Target, a bacterial recombinase: MKYLLDTCTLSEYVKKKPNPKVIDWLDNQDEDQLFVTIITIAELRKGISKLKISNPNRYQKLNNWLIILEKRFTDRILPLDKNILEIWAITCGESEAKGKKLPIIDSLIASTAIYHQLTIVTRNVDDFKLCFPEICIFNPWLK

Starting binder, a 113-residue nanobody: DVQLVESGGGLVQPGGSLRLSCAASESILFAYIVAWYRQGPGEQRELVAVIYPLDDQEYADSVKGRFTISRDNAKNMVYLLMSNLRPEDTAVYYCNRRRRRPWGQGTQVTVSS

A model of the two together, with the target as the first chain:
């Protein structure tokens, strides 16, 4: 089974009190089965960058962690490409015509999962099912 | 996958000190939660100490105040400094990503007069 990890799943590693169910699940997976999007890396970097002035010690620790996280996922950071963006454009266009709108980051992650036939690992099951009802989702917080 | 190898065990008298080492095959060790476990004779493996990617630490009650987990990122090492050792600390000690299999061979610590 191949998995696409979202930002909140990866962020468990750096919480003061991580959820042990989520960590135990993550640490039991084969590394070759775990993927992240370039969008997720960008979201992590954006969140870390907010701390540079207000909490420089935490900023430095998190920045170092993100550098190593990128190295951990070297060949498993999935880019956006034309094929993914076509899925995104068609699916979101059709969903918006029906009055349903998924936040852009979640819809891009969902489109990446569809293109690469991945199961999304997230706490936010309802967000993805709204516009992508057939998407494969796993919530390690509930297991 | 990151390989972890334990070393530094031995025979020590009660009240003594010992430092265990956990060598990682790659510099990416800080992307993981790393823990020391131990398994005494006829016992189940138990968690001893945990170090998180941002260097927060947790300890089992039985070792709190006596054991210190630490990390040296430049050397790709995680350590367990054990002080005031007691006979009940006798065990095979393992370092691993939290609850990940397979387990290494471990390193034997024996506390005996």
């Amino acid at each position: 089974m191949k998995y696409l990890l979202d930002t909140c799943t990866l962020s468990e590693y750096v919480k003061k009190k991580p959820n042990p169910k989520v960590i135990d699940w993550l640490d039991n997976q084969d590394e070759d089965q775990l993927f992240v999007t370039i969008i997720t890396i960008a979201e992590l970097r954006k969140g870390i960058s907010k701390l540079k002035i207000s909490n420089p010690n935490r900023y430095q620790k998190l920045n170092n962690w993100l550098i190593i996280l990128e190295k951990r996922f070297t060949d498993r950071i999935l880019p956006l490409d034309k094929n993914i963006l076509e899925i995104w454009a068609i699916t979101c266009g059709e969903s918006e015509a029906k009055g349903k709108k998924l936040p852009i980051i979640d819809s891009l992650i969902a489109s990446t999962a569809i293109y690469h036939q991945l199961t999304i690992v997230t706490r936010n099951v309802d967000d993805f099912k709204l516009c992508f009802p057939e998407i494969c989702i796993f919530n390690p917080w509930l297991k | 996958d990151v390989q972890l190898v334990e070393s530094g065990g031995g025979l020590v008298q009660p009240g003594g000190s010992l430092r265990l080492s956990c060598a990682a095959s790659e510099s990416i060790l800080f992307a993981y939660i790393v823990a020391w476990y131990r398994q005494g004779p006829g016992e189940q493996r138990e968690l001893v100490a945990v170090i998180y990617p941002l260097d927060d630490q947790e300890y089992a009650d039985s070792v709190k105040g006596r054991f210190t987990i630490s990390r040296d990122n430049a050397k790709n090492m995680v350590y367990l400094l054990m002080s005031n050792l007691r006979p009940e600390d006798t065990a095979v000690y393992y370092c691993n990503r939290r609850r990940r299999r397979p387990w290494g061979q471990g390193t034997q610590v024996t506390v005996s007069s």

The site is mostly helical. It includes hydrophobic target residues such as Tyr13, Val14, Pro18, Ile23, Trp65, Ile68 and Leu69, along with the polar or charged Asp27, Asn28, Glu31, Lys71 and Arg72. Residues are numbered sequentially along each chain, not by an antibody scheme, and all mutations are in the binder. All structures and binding outcomes are computed, and none has been measured.

## Round 1: Ala31Ile

Due to Ala31Ile, the predicted interaction is reinforced. The starting nanobody has no reliable placement on the target, whereas the new isoleucine, in the CDR1 loop, rests against target Trp65, Ile68, Leu69 and Arg72. It probably fills a hydrophobic patch that alanine is too short to occupy. This variant becomes the working design.

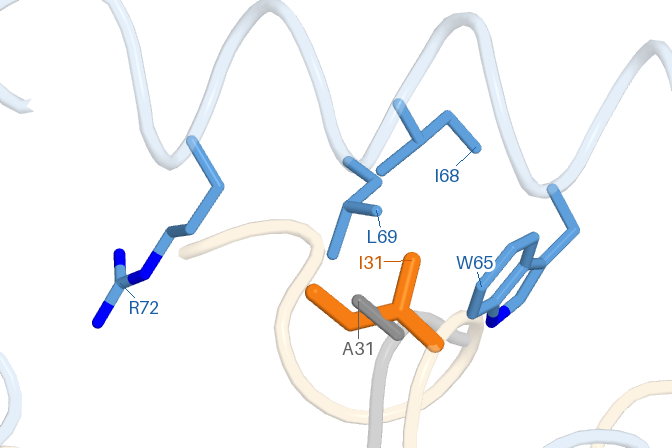
Ala31Ile beside target Trp65, Ile68, Leu69 and Arg72, with the old side chain gray, the new one orange and target residues blue. Only one of the repeated predictions is pictured each time, with dashes for its possible hydrogen bonds; a bond that most other predictions lack is treated as absent in the text.

## Round 2: Arg100Ala

The Arg100Ala variant's modelled grip is about as tight as before. This CDR3 arginine has no consistent target partner, and the alanine lies against target Asp27 with little apparent benefit. The working design keeps arginine.

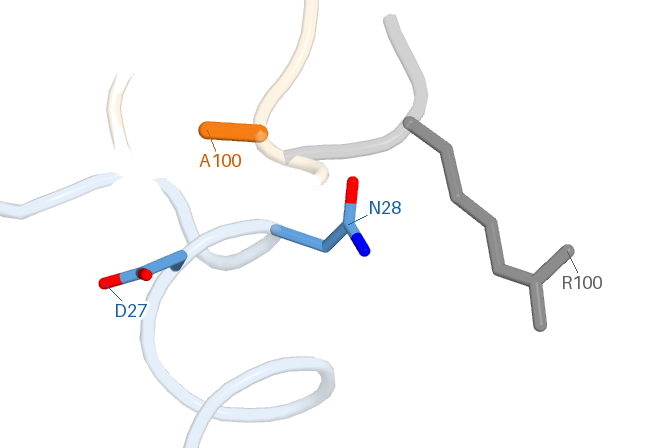
Arg100Ala near target Asp27 and Asn28, with the old binder overlaid on the new pose.

## Round 3: Tyr32Phe

Tyr32Phe is predicted to give a worse binder. The CDR1 tyrosine contacts target Tyr13 and hydrogen-bonds to target Glu31, but with phenylalanine the binder's position becomes uncertain. Only a hydroxyl is removed, which suggests that this design depends on the hydrogen bond. The mutation is dropped.

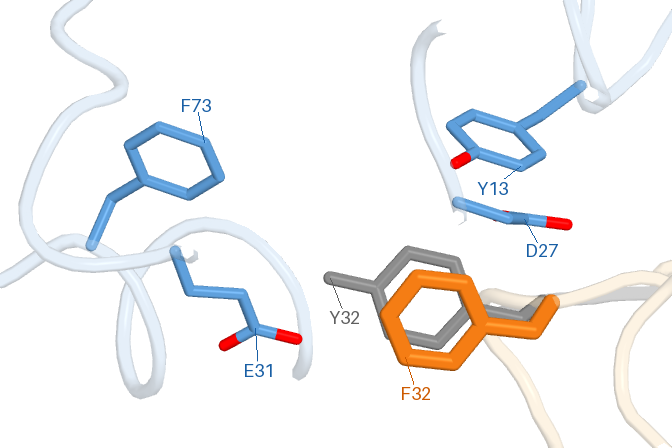
Tyr32Phe with target Tyr13, Asp27, Glu31 and Phe73.

## Round 4: Phe30Tyr

Carrying Phe30Tyr, the modelled complex appears about as stable as that of the working design. The CDR1 phenylalanine touches target Ile68, while tyrosine also reaches target Asn64 and Trp65, and CDR3 gains contacts with target Asp27 and Asn28. These additions bring no clear advantage, and the mutation is not kept.

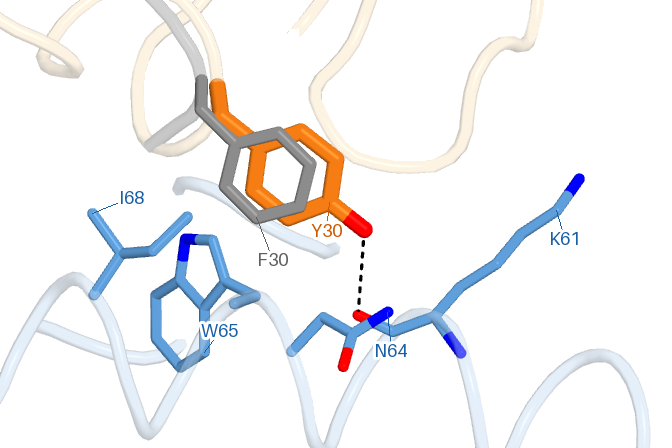
Phe30Tyr with target Lys61, Asn64, Trp65 and Ile68.

## Round 5: Phe30Gly and Arg99Ser

Due to Phe30Gly and Arg99Ser together, the computed interaction is greatly reinforced. Binder Gly30 only grazes target Trp65 and Ile68, giving up the ring's packing on the latter. In CDR3, Arg99 hardly reaches target Asn28, whereas serine sits against target Ile23, Asp24 and Asp27 and makes backbone hydrogen bonds to target Asp27 and Asn28.

Binder Arg97 and Arg101 gain hydrogen bonds to target Tyr13 and Asn28, respectively, though binder Ile31 loses its packing against target Trp65. Smaller side chains may let the loops settle closer, but neither mutation can be credited alone. Both are carried forward.

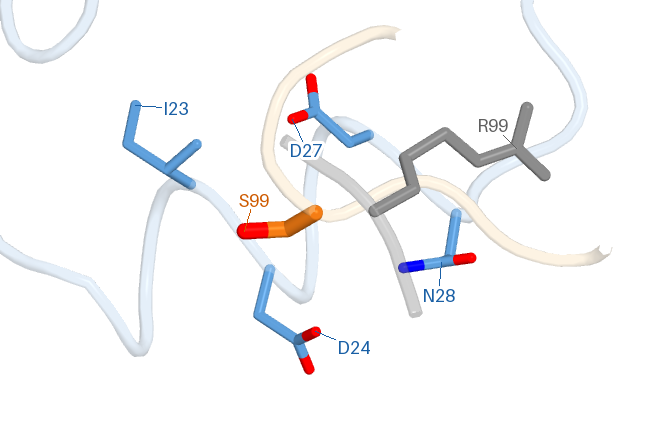
Arg99Ser with target Ile23, Asp24, Asp27 and Asn28.

## Round 6: Ile33Asp

The Ile33Asp variant's predicted grip is far looser than before. The CDR1 isoleucine nestles among target Tyr13, Pro18 and Ile23, and with aspartate no dependable binding arrangement emerges. The likely cause is the cost of stripping water from a charged group in nonpolar surroundings. Isoleucine stays.

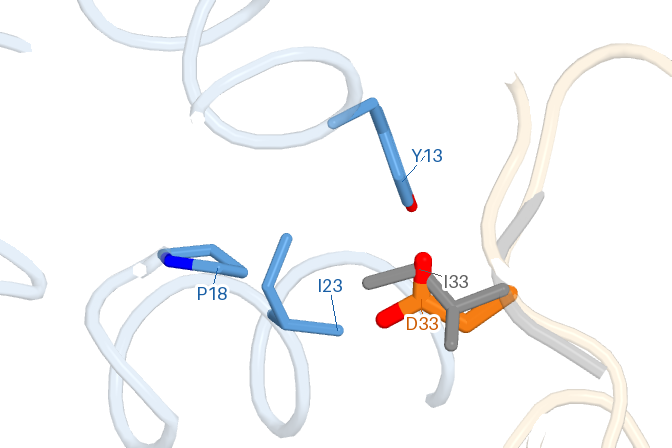
Ile33Asp with target Tyr13, Pro18 and Ile23.

## Round 7: Ile28Gly

Ile28Gly is expected to give a better binder. The isoleucine leans on target Arg72, while glycine only brushes target Ile68 and Arg72. Nearby in CDR1, binder Ser27 gains a backbone hydrogen bond to target Arg72, and binder Ile31 again packs against target Trp65. Binder Asp1 also bonds to the backbone of target Glu31, although binder Arg97 and Ser99 lose some contacts. Glycine may give the loop room or flexibility to seat its other residues, and it enters the working design.

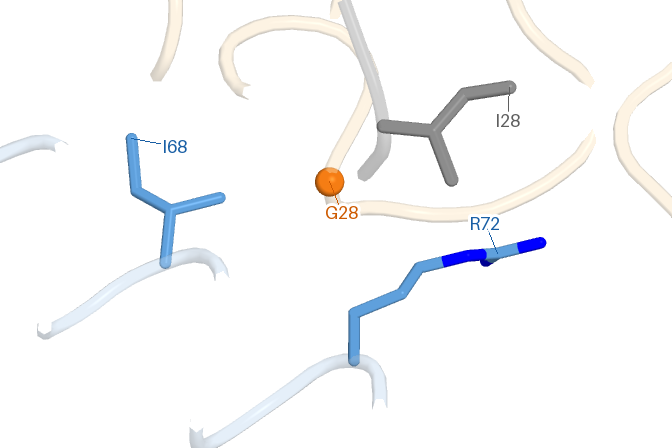
Ile28Gly with target Ile68 and Arg72.

## Round 8: Ile31Trp

Carrying Ile31Trp, the modelled complex appears far less stable. Tryptophan keeps isoleucine's four packing partners and adds target Leu10, Tyr13 and Phe73. However, the backbone hydrogen bond to target Trp65 disappears, and binder Tyr32 trades packing on target Tyr13 for a hydrogen bond to target Arg72. The bulky ring probably displaces the loop even as it touches more of the target. It is not retained.

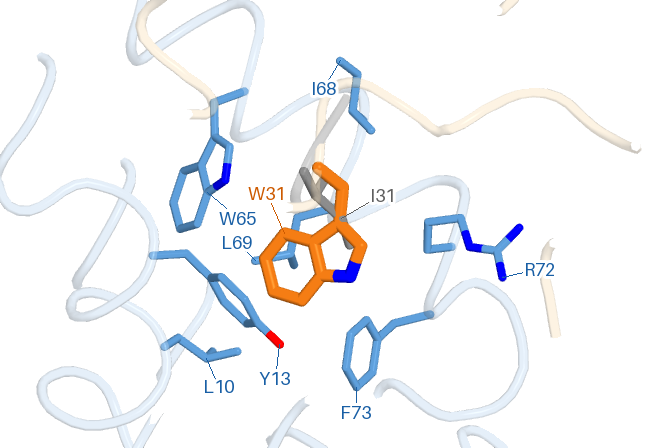
Ile31Trp among target Leu10, Tyr13, Trp65, Ile68, Leu69, Arg72 and Phe73.

## Round 9: Ile31Leu

With Ile31Leu, the predicted interaction is essentially undisturbed. Leucine loses contact with target Ile68 but preserves the backbone hydrogen bond and the packing against target Trp65, Leu69 and Arg72. The patch seems to tolerate another aliphatic side chain of the same size. The working design keeps isoleucine.

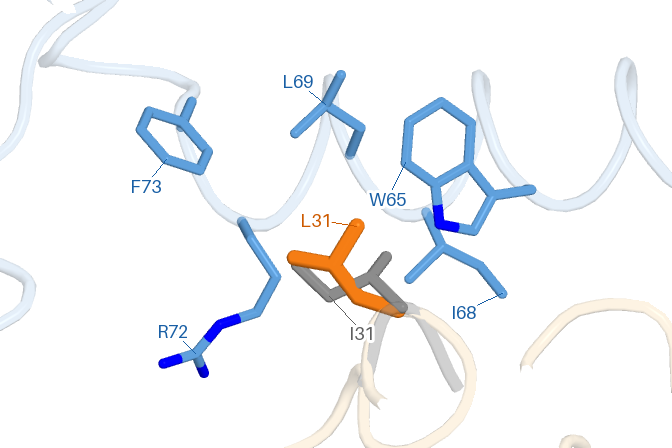
Ile31Leu with target Trp65, Ile68, Leu69, Arg72 and Phe73.

## Round 10: Ser27Trp and Tyr32Phe

With Ser27Trp and Tyr32Phe, the binder's computed grip is tighter than before. Tryptophan retains serine's backbone hydrogen bond to target Arg72 and adds packing against target Ile68 and Lys71. Phenylalanine loses the hydrogen bond to target Glu31, but stays on target Tyr13 and also meets target Arg72.

Tyr32Phe alone is unfavorable in round 3, so the tryptophan's broad nonpolar surface may compensate. The working design has also changed since then, which leaves the individual contributions unresolved. Both mutations are kept.

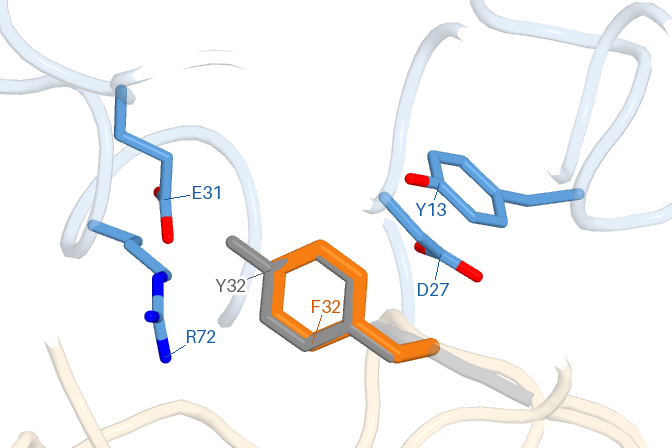
Tyr32Phe with target Tyr13, Asp27, Glu31 and Arg72.

## Round 11: Ile31Tyr and Phe32Trp

Ile31Tyr with Phe32Trp is predicted to give a worse binder. Both larger residues retain their predecessors' contacts, and the tyrosine adds target Tyr13. Elsewhere, binder Arg97 exchanges its salt bridge and packing with target Asp27 for a hydrogen bond to that residue's backbone, and binder Asn73 leaves target Ile68. The combined bulk may shift the binder at the expense of these contacts. Neither mutation is adopted.

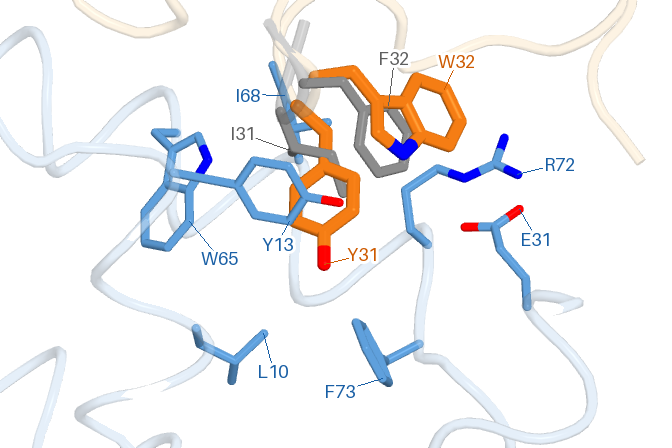
Ile31Tyr and Phe32Trp with target Leu10, Tyr13, Glu31, Trp65, Ile68, Arg72 and Phe73.

## Round 12: Leu54Met

Carrying Leu54Met, the modelled complex appears about as stable as before. The CDR2 leucine lies against target Val14, Lys61 and Leu62, and methionine keeps these partners while adding target Arg58. Either hydrophobic side chain seems to cover this surface adequately, and leucine remains.

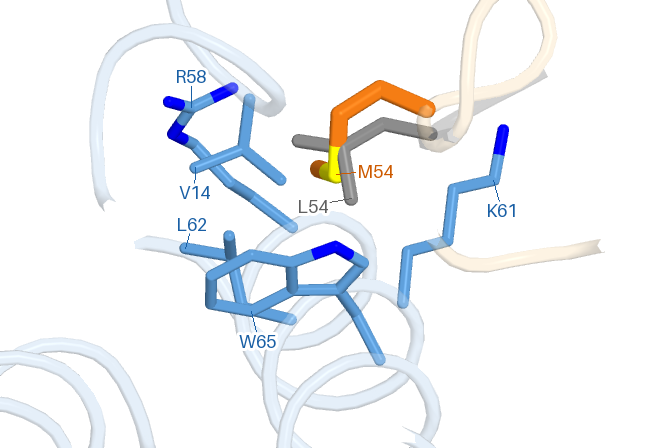
Leu54Met with target Val14, Arg58, Lys61, Leu62 and Trp65.

## Round 13: Gly28Tyr and Ile31Trp

Due to Gly28Tyr and Ile31Trp, the predicted interaction is severely undermined. In the working design, the glycine skims target Ile68 and Arg72 while the isoleucine occupies the patch around target Trp65. With both replaced, the binder cannot be placed reliably. Ile31Trp is already harmful alone in round 8, so the tyrosine's share is unknown. Both are discarded.

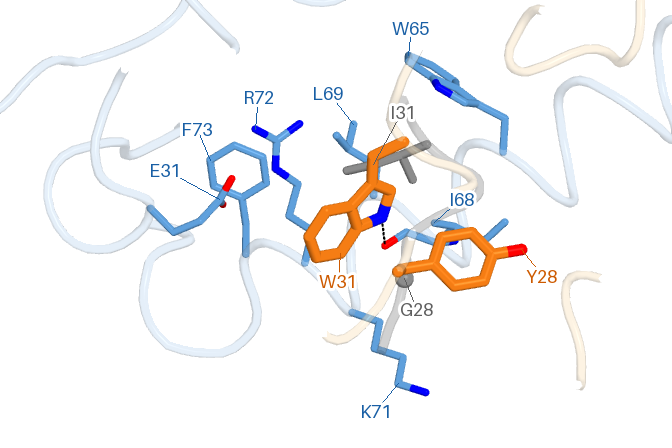
Gly28Tyr and Ile31Trp with target Glu31, Trp65, Ile68, Leu69, Lys71, Arg72 and Phe73.

## Round 14: Trp27Ser and Ile31Leu

With Trp27Ser and Ile31Leu, the modelled grip is looser than before. Both backbone hydrogen bonds survive, but serine lacks tryptophan's packing against target Ile68 and Lys71, and leucine loses target Ile68 and Arg72. Binder Asn73 also parts from target Ile68. Because Ile31Leu is roughly neutral in round 9, removal of the tryptophan is the likelier cause, although that test uses an earlier design. The working design is unchanged.

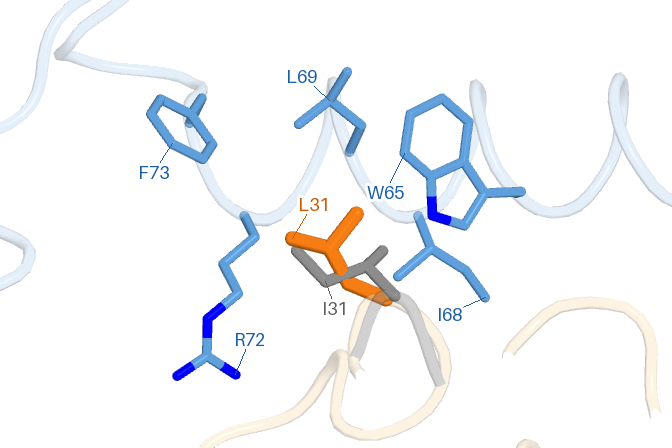
Ile31Leu beside target Trp65, Ile68, Leu69, Arg72 and Phe73.

## Round 15: Gly28Ser and Arg97Lys

Gly28Ser with Arg97Lys is expected to give a far worse binder. Serine, like glycine, makes only glancing contact. In CDR3, lysine still touches target Asp27 but lacks arginine's salt bridges to target Asp27 and Glu31. Binder Glu26 swaps its salt bridge with target Arg72 for a backbone hydrogen bond, and binder Trp27 loses target Ile68.

Lysine's single amine may fail to span two carboxylates as arginine's broad guanidinium can, and serine may reshape CDR1. The effects cannot be separated, and neither mutation is kept.

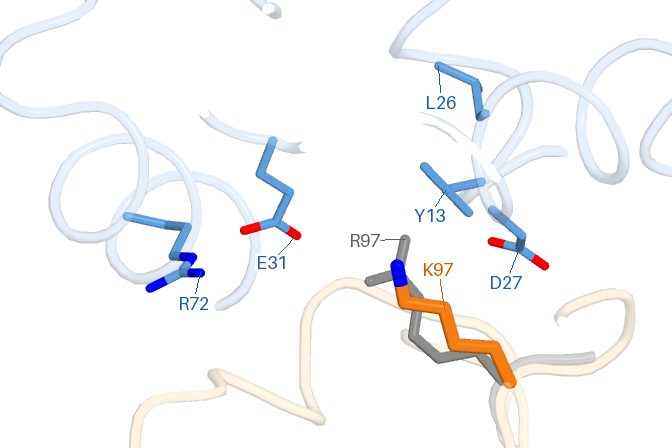
Arg97Lys with target Tyr13, Leu26, Asp27, Glu31 and Arg72.

## Final design and site preferences

The best design comes from round 10 and carries Ser27Trp, Ile28Gly, Phe30Gly, Ala31Ile, Tyr32Phe and Arg99Ser. Its interface is confidently modelled, and it is predicted to bind far better than the starting nanobody.

Final sequence: DVQLVESGGGLVQPGGSLRLSCAASEWGLGIFIVAWYRQGPGEQRELVAVIYPLDDQEYADSVKGRFTISRDNAKNMVYLLMSNLRPEDTAVYYCNRRSRRPWGQGTQVTVSS

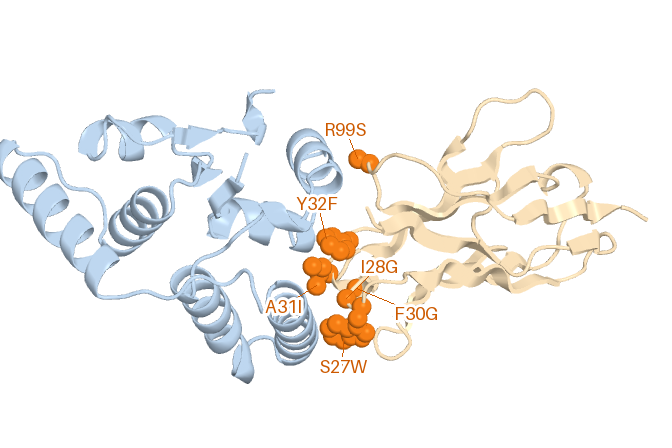
The final complex, with the target pale blue, the binder pale orange and side chains that differ from the start as orange spheres.

The predictions favor a hydrophobic interface built around CDR1. Binder position 31 suits isoleucine or leucine against target Trp65 and Leu69, and position 33 suits a nonpolar side chain against target Pro18 and Ile23. Binder Trp27 and Phe32, favored as a pair, cover target Ile68, Lys71, Tyr13 and Arg72, while leucine or methionine serves at binder position 54. On the polar side, binder Arg97 bridges target Asp27 and Glu31. Small residues are favored at binder position 28 and, jointly, at 30 and 99.

The predictions disfavor tryptophan at binder position 31, enlarging 31 and 32 together, aspartate at 33, and Gly28Ser combined with Arg97Lys. At this site, a side chain that lets its neighbors keep their packing and polar bonds appears more useful than one that simply touches more of the target.